# Substitutions in a minibinder against a rhodanese-related sulfurtransferase

The target was a rhodanese-related sulfurtransferase from Saprospirales, possibly a single domain of the protein. The site comprised helices and adjoining loops, with several arginines alongside leucines and aromatic side chains.

Target sequence: MQESPPSCPIPRWQLLKQELKNVGPEEFDHLRAAAEKGTLIDVRSEAEYGDFHLEGARNINYLGPNFLEEMDRLDPDKTYLVYCRSGRRSVRACTLMKNAGLKNLVHLDGGINAYAE

Starting 70-residue minibinder: SFARDFRAYEAQYADRVAKIPGLHWRLLRDFAIGQGLDPEAVDRLTNRLEDENIPFEGDLAAFERLYDAQ

Folding the sequences together gives this model.
């Protein structure tokens, strides 16, 4: 039995990320080229989405007041591709979605920032 | 009190809270912002508390004290 936590604690969002299917930009692009309409989810703010977003993305703002209602409308049998700017919001969004019964989630590791690097 | 009022708010979602791990953090954030607390301070505090992996029951009491101390 482990007697103590690690000496350098891992942030909770990184522990949550380990439970997700994380893919890099190249694999994410491959998967979204074949994705069903409406299954590419941008969880950033409306302002961020309006400035720029991946083609075909649907905005469901994780920090917005309607996130739970929009999540409830998603089809749990579909595969959703989820991203934000850096990956932190999208990890928390995916975790809540997964816990709510959405079984098939693909997370863009590093968010859209990963494309610019 | 904040805690009593939050529990009344949360009770509207009792079935979902029981079924969806982590939903209570989302509800706490939404409730606090709806009570007029500063959204950025609420977001920073709830993320910190969740990241410290403290059971939510203790965290609700801690949230009220820590926010008031800010």
């Amino acid at each position: 039995m482990q007697e103590s936590p690690p000496s350098c604690p891992i942030p909770r969002w990184q522990l949550l990320k380990q439970e997700l299917k994380n893919v890099g930009p190249e694999e994410f692009d491959h998967l979204r080229a074949a994705a069903e309409k409406g299954t590419l989810i941008d969880v950033r703010s409306e302002a961020e989405y309006g400035d720029f977003h991946l083609e075909g993305a649907r905005n469901i703002n994780y920090l917005g007041p309607n996130f739970l209602e929009e999540m409830d409308r998603l089809d749990p049998d579909k595969t959703y591709l989820v991203y934000c700017r850096s990956g932190r919001r999208s990890v928390r969004a995916c975790t809540l979605m997964k816990n709510a019964g959405l079984k098939n989630l693909v997370h863009l590791d590093g968010g859209i920032n990963a494309y610019a690097e | 009190s904040f805690a009593r009022d939050f529990r009344a708010y949360e009770a509207q979602y009792a079935d979902r809270v029981a079924k969806i791990p982590g939903l209570h953090w989302r509800l706490l954030r939404d409730f606090a912002i709806g009570q007029g607390l500063d959204p950025e301070a609420v977001d920073r505090l709830t993320n910190r508390l969740e990241d410290e992996n403290i059971p939510f029951e203790g965290d609700l009491a801690a949230f009220e004290r820590l926010y008031d101390a800010q």

All structures were computed, and every effect described reflects a model's assessment of the predicted interface rather than a measurement. Each step altered the reference, meaning the best design up to that point. Residues belong to the binder unless marked as the target's.

## Step 1: W25F

Trp25, in helix 2, had no assignable partners because the starting design could not be placed reliably on the target. The calculation favored phenylalanine, and the variant became the reference. Phe25 rested against target Arg92, where a smaller ring may have fitted more easily.

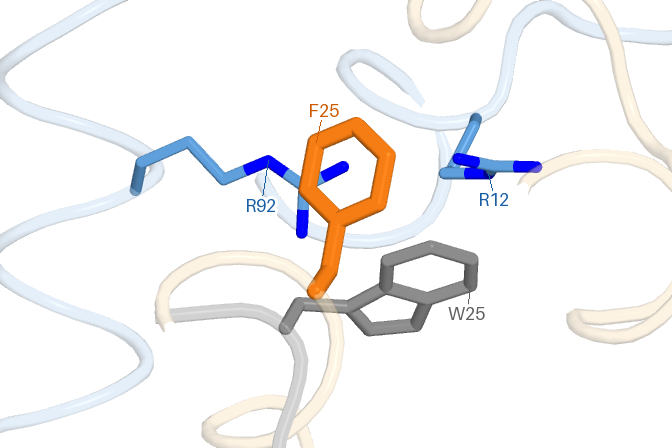
W25F near target Arg12 and Arg92, with the old side chain gray, the new one orange and target residues blue. Throughout, dashed lines are the polar contacts of just the one model drawn; the text follows the consensus of the predictions, so the two can differ.

## Step 2: R16V

Arg16, in helix 1, formed a salt bridge with target Asp72. Valine was predicted to be very harmful and was discarded. The binder's placement became uncertain, plausibly because a short, neutral side chain could not replace that charge pair.

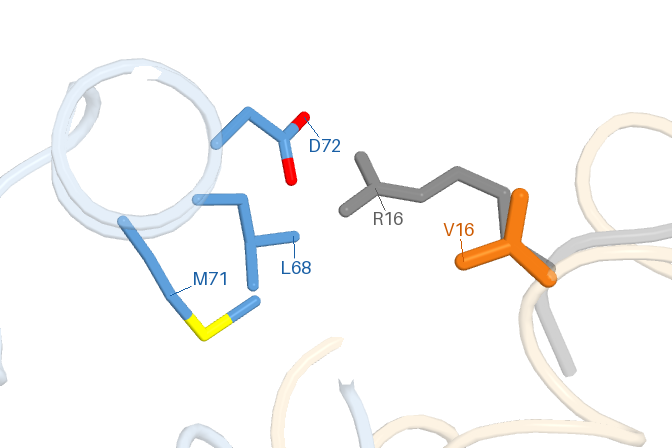
R16V laid onto the earlier design's pose, near target Leu68, Met71 and Asp72.

## Step 3: I20S and R26L

Loop residue Ile20 lay against target Leu96, Asn99 and Ala100. Arg26, in helix 2, touched target Tyr62 and Leu63 and hydrogen-bonded to the target backbone at Tyr62 and Gly64. The pair was strongly disfavored by the calculation and was dropped. No dependable binding mode remained, and either substitution could have been responsible.

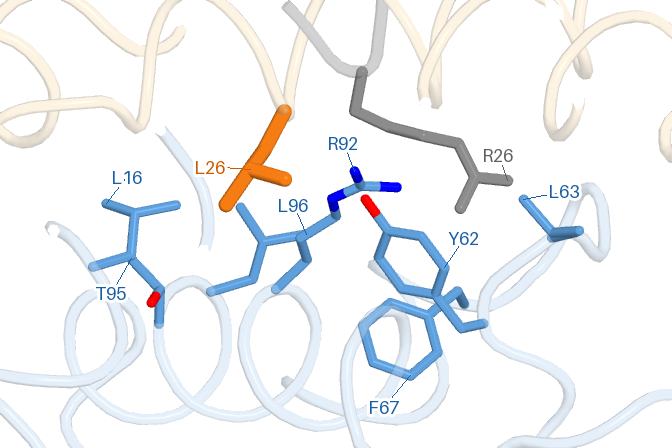
R26L near target Tyr62, Leu63, Phe67 and Leu96.

## Step 4: N47D and E50D

In helix 3, the Asn47 backbone hydrogen-bonded to target Arg88. Glu50 made backbone hydrogen bonds with target Arg12 and Trp13 and a salt bridge with target Arg92. Together, the substitutions were expected to enhance affinity greatly, and both entered the reference.

Each aspartate formed salt bridges with target Arg88 and Arg92, while Phe25 and Asn53 gained contact with target Arg12. Concentrating negative charge beside the arginines probably helped, although neither substitution was tested alone.

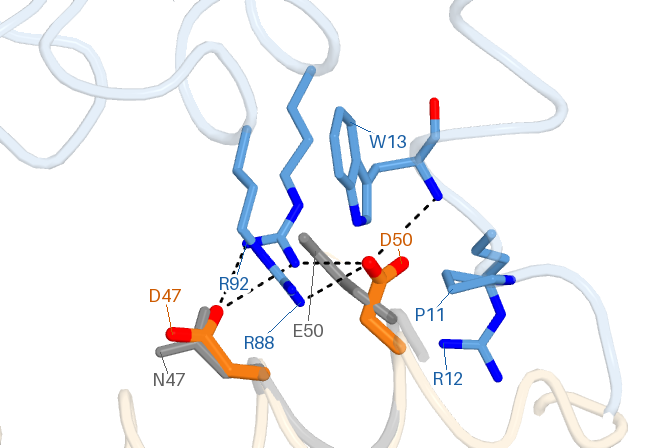
N47D and E50D near target Arg12, Trp13, Arg88 and Arg92.

## Step 5: P21Q and D51W

Pro21, in helix 2, touched target Asn99 and hydrogen-bonded to it through the backbone, while Asp51, in helix 3, paired with target Arg88. The predicted effect was strongly negative, so the reference stood. The variant had no reliable placement, perhaps through losing the salt bridge or proline's rigidity.

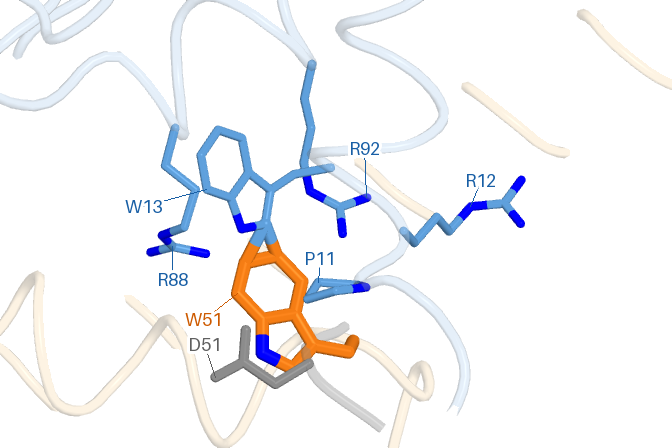
D51W near target Trp13, Arg88 and Arg92.

## Step 6: N53G

Loop residue Asn53 hydrogen-bonded to target Arg12 and the backbone of target Ile10. Glycine was computed to be highly unfavorable and was not kept. It only grazed this stretch, suggesting a cost from lost contacts or a looser loop.

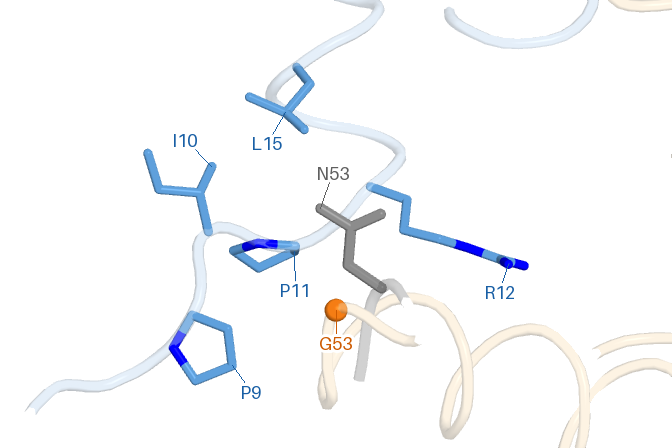
N53G near target Pro9, Ile10 and Arg12.

## Step 7: K19Q and I20L

Lys19, in helix 1, scarcely reached target Asn99, while Ile20 contacted target Asn99 and Ala100. The substitutions were expected to reduce affinity sharply and were rejected. Gln19 remained peripheral, and Leu20 kept its partners and added target Leu96, so the contacts did not explain the result.

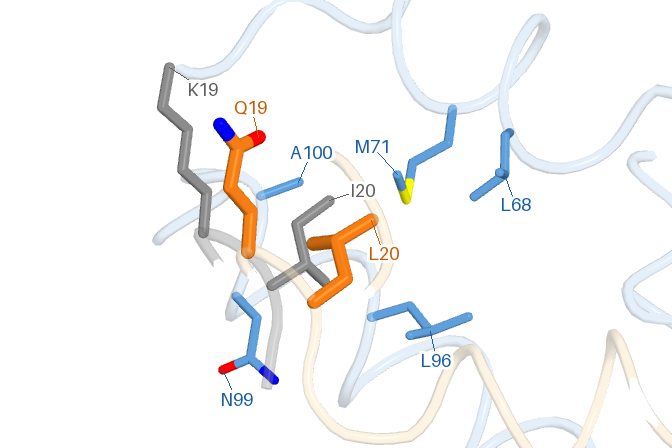
K19Q and I20L near target Leu96, Asn99 and Ala100.

## Step 8: I20D, G22E and D30W

Ile20 still sat against target Asn99 and Ala100. In helix 2, Gly22 brushed target Leu96 and Asp30 had no consistent partner. The combination was predicted to be helpful, and all three were carried forward.

Asp20 hydrogen-bonded to target Asn99. Glu22 formed a salt bridge with target Arg12 and touched target Leu16, Thr95 and Leu96, while Trp30 covered target Leu63, Gly64 and Pro65. The added polar and nonpolar contacts may together have outweighed Pro21's lost hold on target Asn99.

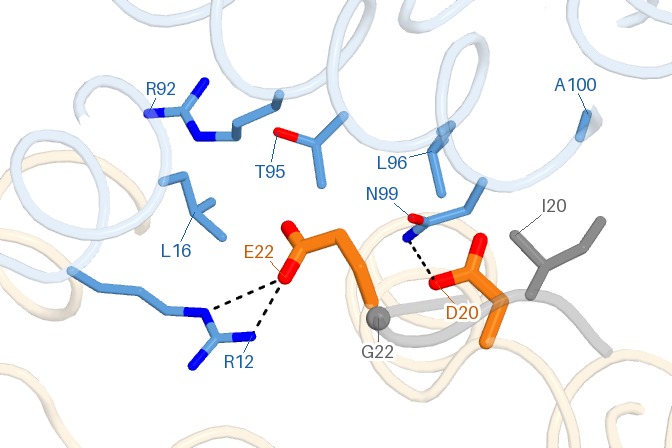
I20D and G22E near target Arg12, Leu96 and Asn99.

## Step 9: D50Q and E52I

Asp50 contacted target Arg12 and Trp13 and paired with target Arg92, whereas loop residue Glu52 hardly met target Pro9. The calculation strongly disfavored the variant, which was set aside. Its position on the target became uncertain, possibly because removing two acids weakened attraction to the basic site.

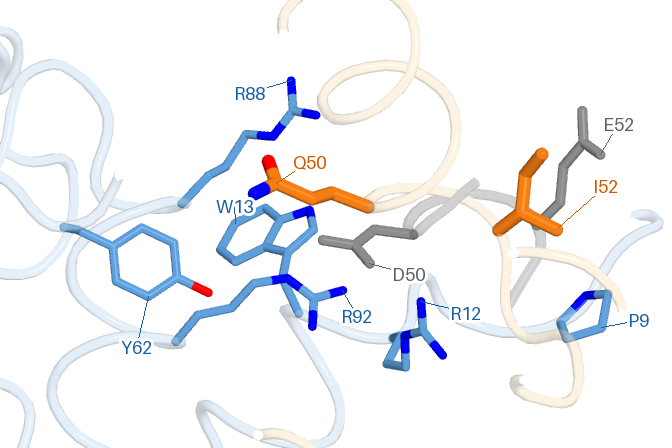
D50Q and E52I near target Pro9, Arg12, Trp13 and Arg92.

## Step 10: F25Y and D43E

Phe25 leaned on target Arg12, and Asp43, in helix 3, skirted target Arg85, Arg89 and Arg92. The pair was predicted to be very harmful, leaving the reference unchanged. Tyr25 retained the ring contact and Glu43 gained a salt bridge with target Arg85, so the contacts offered no clear cause.

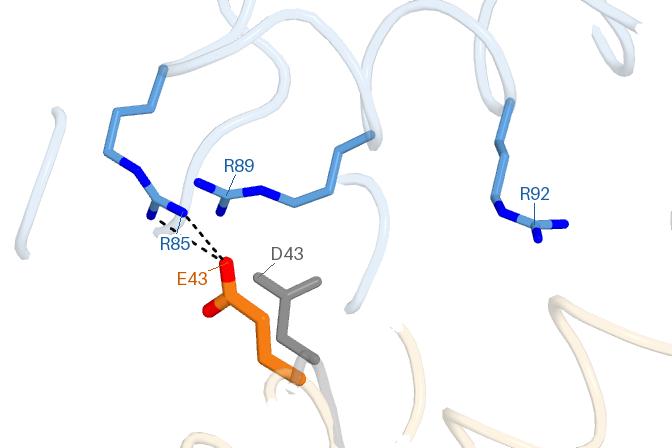
D43E near target Arg85, Arg89 and Arg92.

## Step 11: R29K and E52L

Arg29, in helix 2, lightly touched target Leu63, as Glu52 did target Pro9. The predicted effect was large and negative, and neither was kept. Lys29 hydrogen-bonded to target Tyr62 but approached the positive charge of target Arg92, and Glu22 lost its salt bridge with target Arg12. Repulsion or the removal of an acid may have contributed.

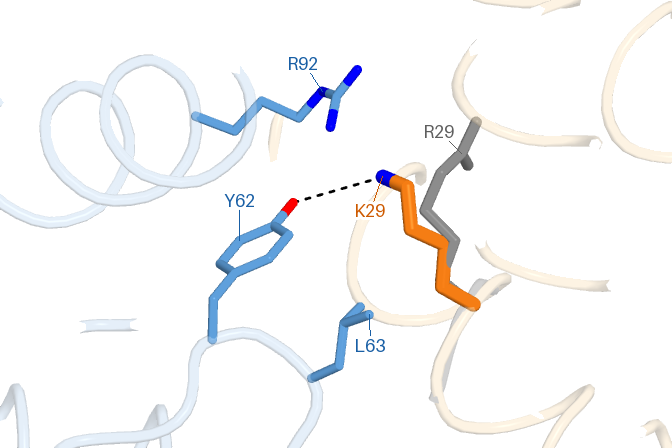
R29K near target Tyr62, Leu63 and Arg92.

## Step 12: D43W and D50E

Asp43 made only glancing contacts, while Asp50 engaged target Arg12, Trp13 and Arg92. This variant was computed to be highly unfavorable and was discarded. Trp43 spread over target Leu63, Arg88, Arg89 and Arg92. Glu50 kept the salt bridge but lost target Trp13, and Asp47 lost its backbone bond to target Arg88. The extra bulk may have shifted helix 3.

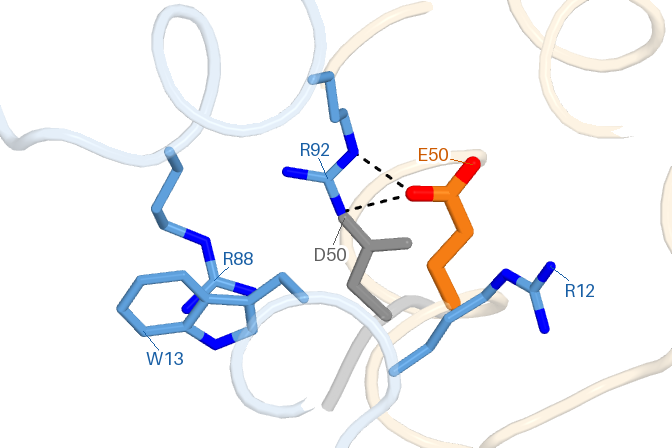
D50E near target Arg12, Trp13, Arg88 and Arg92.

## Step 13: D20N and R26E

Asp20 hydrogen-bonded to target Asn99, and Arg26 to the target backbone at Tyr62 and Gly64. The pair was expected to reduce affinity greatly and was dropped. Asn20 preserved its bond, Glu26 bonded to target Tyr62, and Trp30 moved toward target Phe67 and Leu68. These changes did not clearly account for the loss.

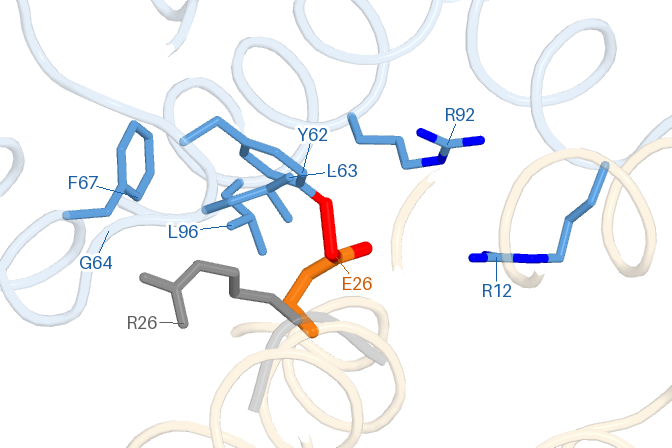
R26E near target Tyr62, Gly64, Arg92 and Leu96.

## Step 14: R26H and N53G

Arg26 held the target loop around Tyr62, while Asn53 contacted target Ile10 and Arg12. The calculation strongly disfavored the combination, so the reference remained. His26 hydrogen-bonded to target Tyr62, but Gly53 merely brushed target Pro9. Given step 6, the glycine alone might have explained the result.

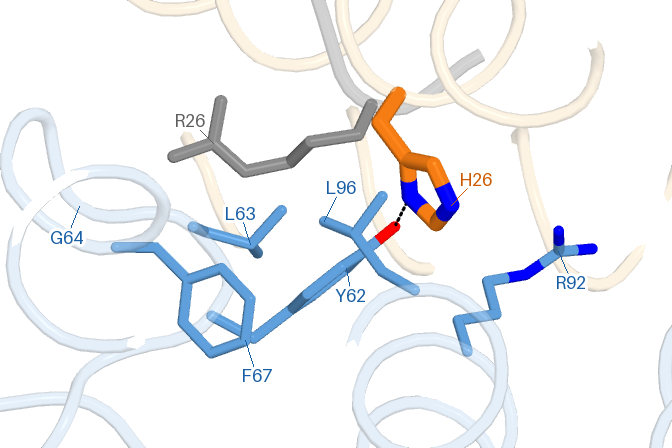
R26H near target Tyr62, Arg92 and Leu96.

## Step 15: F25Y, R29M and T46F

Phe25 contacted target Arg12, Arg29 grazed target Leu63, and Thr46, in helix 3, rested on target Arg92. The set was predicted to be harmful and was not adopted. Tyr25 kept its partner and Met29 settled against target Tyr62 and Leu63, but Phe46 had no lasting contact and Ile33 lost target Leu63. The lost packing may have outweighed the new.

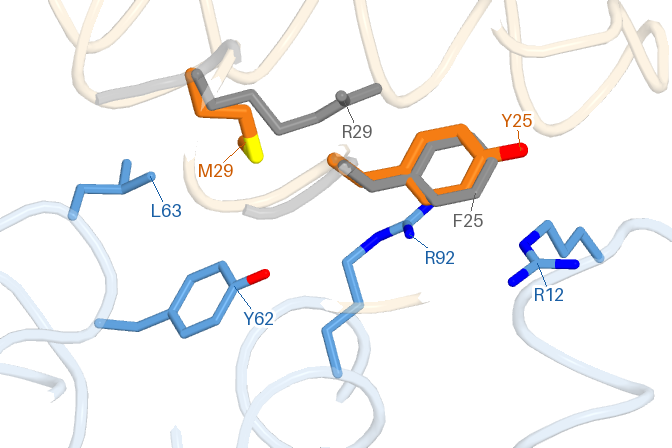
F25Y and R29M near target Arg12, Tyr62, Leu63 and Arg92.

## Step 16: R26D and R29V

Besides bonding to the target backbone, Arg26 lay against target Tyr62 and Leu96, while Arg29 just reached target Leu63. The predicted effect was positive, and this variant became the reference.

Asp26 hydrogen-bonded to target Tyr62, and Val29 made little contact. Trp30 gained a bond to the target Tyr62 backbone, Phe25 reached target Arg92, and Arg16 met target Leu68. Replacing two long, positive side chains may have eased repulsion and let neighbors settle, though their contributions were not separated.

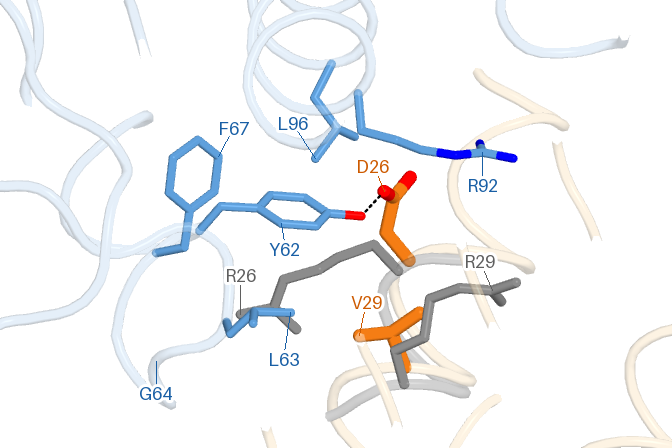
R26D and R29V near target Tyr62, Leu63 and Arg92.

## Step 17: D26F and D59M

Asp26 hydrogen-bonded to target Tyr62, and Asp59, in helix 4, paired with target Arg12. The substitutions were computed to be very unfavorable and were rejected. Phe26 nestled among target Tyr62, Phe67, Leu68 and Leu96, while Met59 had no stable partner. The added packing apparently failed to offset the lost polar bonds, including a salt bridge between Glu22 and target Arg92.

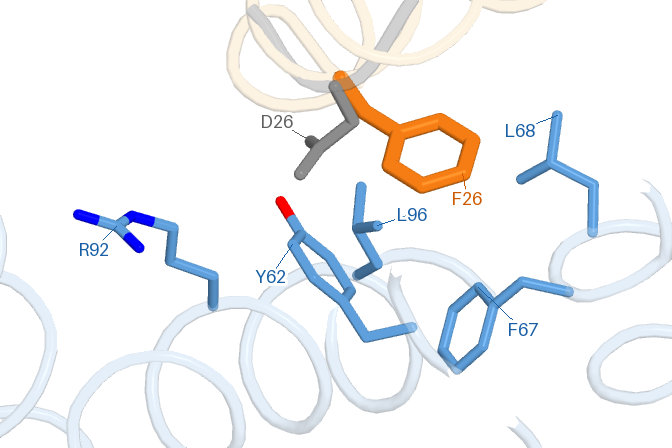
D26F near target Tyr62, Phe67, Leu68 and Leu96.

## Step 18: D26E and L49Y

Asp26 contacted target Tyr62, and the backbone of Leu49, in helix 3, hydrogen-bonded to target Arg12. The pair was predicted to be very harmful and was not retained. Glu26 added a salt bridge with target Arg92, but Tyr49, Glu52 and Asp59 lost bonds to target Arg12, and Asp50 its backbone bond to target Trp13. Disturbing this network was a plausible cause, despite new contacts from Asn53.

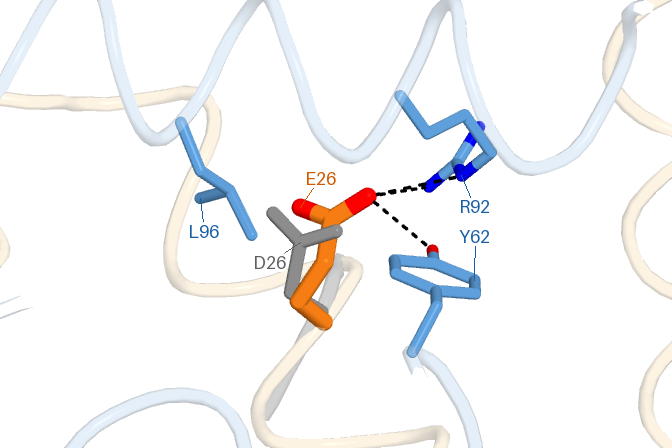
D26E near target Tyr62, Arg92 and Leu96.

## The resulting design

The best design came from step 16 and was strongly favored over the start by the calculation. It carried I20D, G22E, W25F, R26D, R29V, D30W, N47D and E50D.

Final sequence: SFARDFRAYEAQYADRVAKDPELHFDLLVWFAIGQGLDPEAVDRLTDRLDDENIPFEGDLAAFERLYDAQ

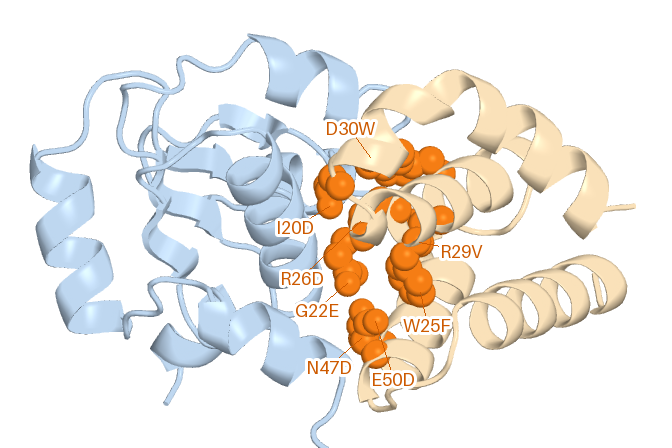
The final complex, with the target pale blue, the binder pale orange and side chains differing from the start as orange spheres.

## What the target wanted from a binder

The predictions favored acids facing the target's arginines. In the final model, Asp50 paired with target Arg12 and Arg92, Glu22 with target Arg92, Asp43 with target Arg89, and Asp59 with target Arg12, while Asp47 and Asp51 engaged target Arg88. The backbone at binder positions 49, 50, 52 and 54 also held target Arg12, and asparagine was preferred to glycine at 53.

Across the neighboring surface, the favored design placed Phe25 against target Arg12 and Arg92, and the large ring of Trp30 on target Phe67, Leu68 and Leu96, with further packing from Tyr13, Leu23 and Ile33. Short acids at binder positions 20 and 26 hydrogen-bonded to target Asn99 and Tyr62, respectively, and Arg16 supplied a positive partner for target Asp72.

The clearest substitutions to avoid were R16V and N53G, each disfavored alone. The predictions also went against combinations that removed acids at 50, 51, 52 or 59, enlarged 43, 46 or 49, or put tyrosine at 25, even when these added contacts.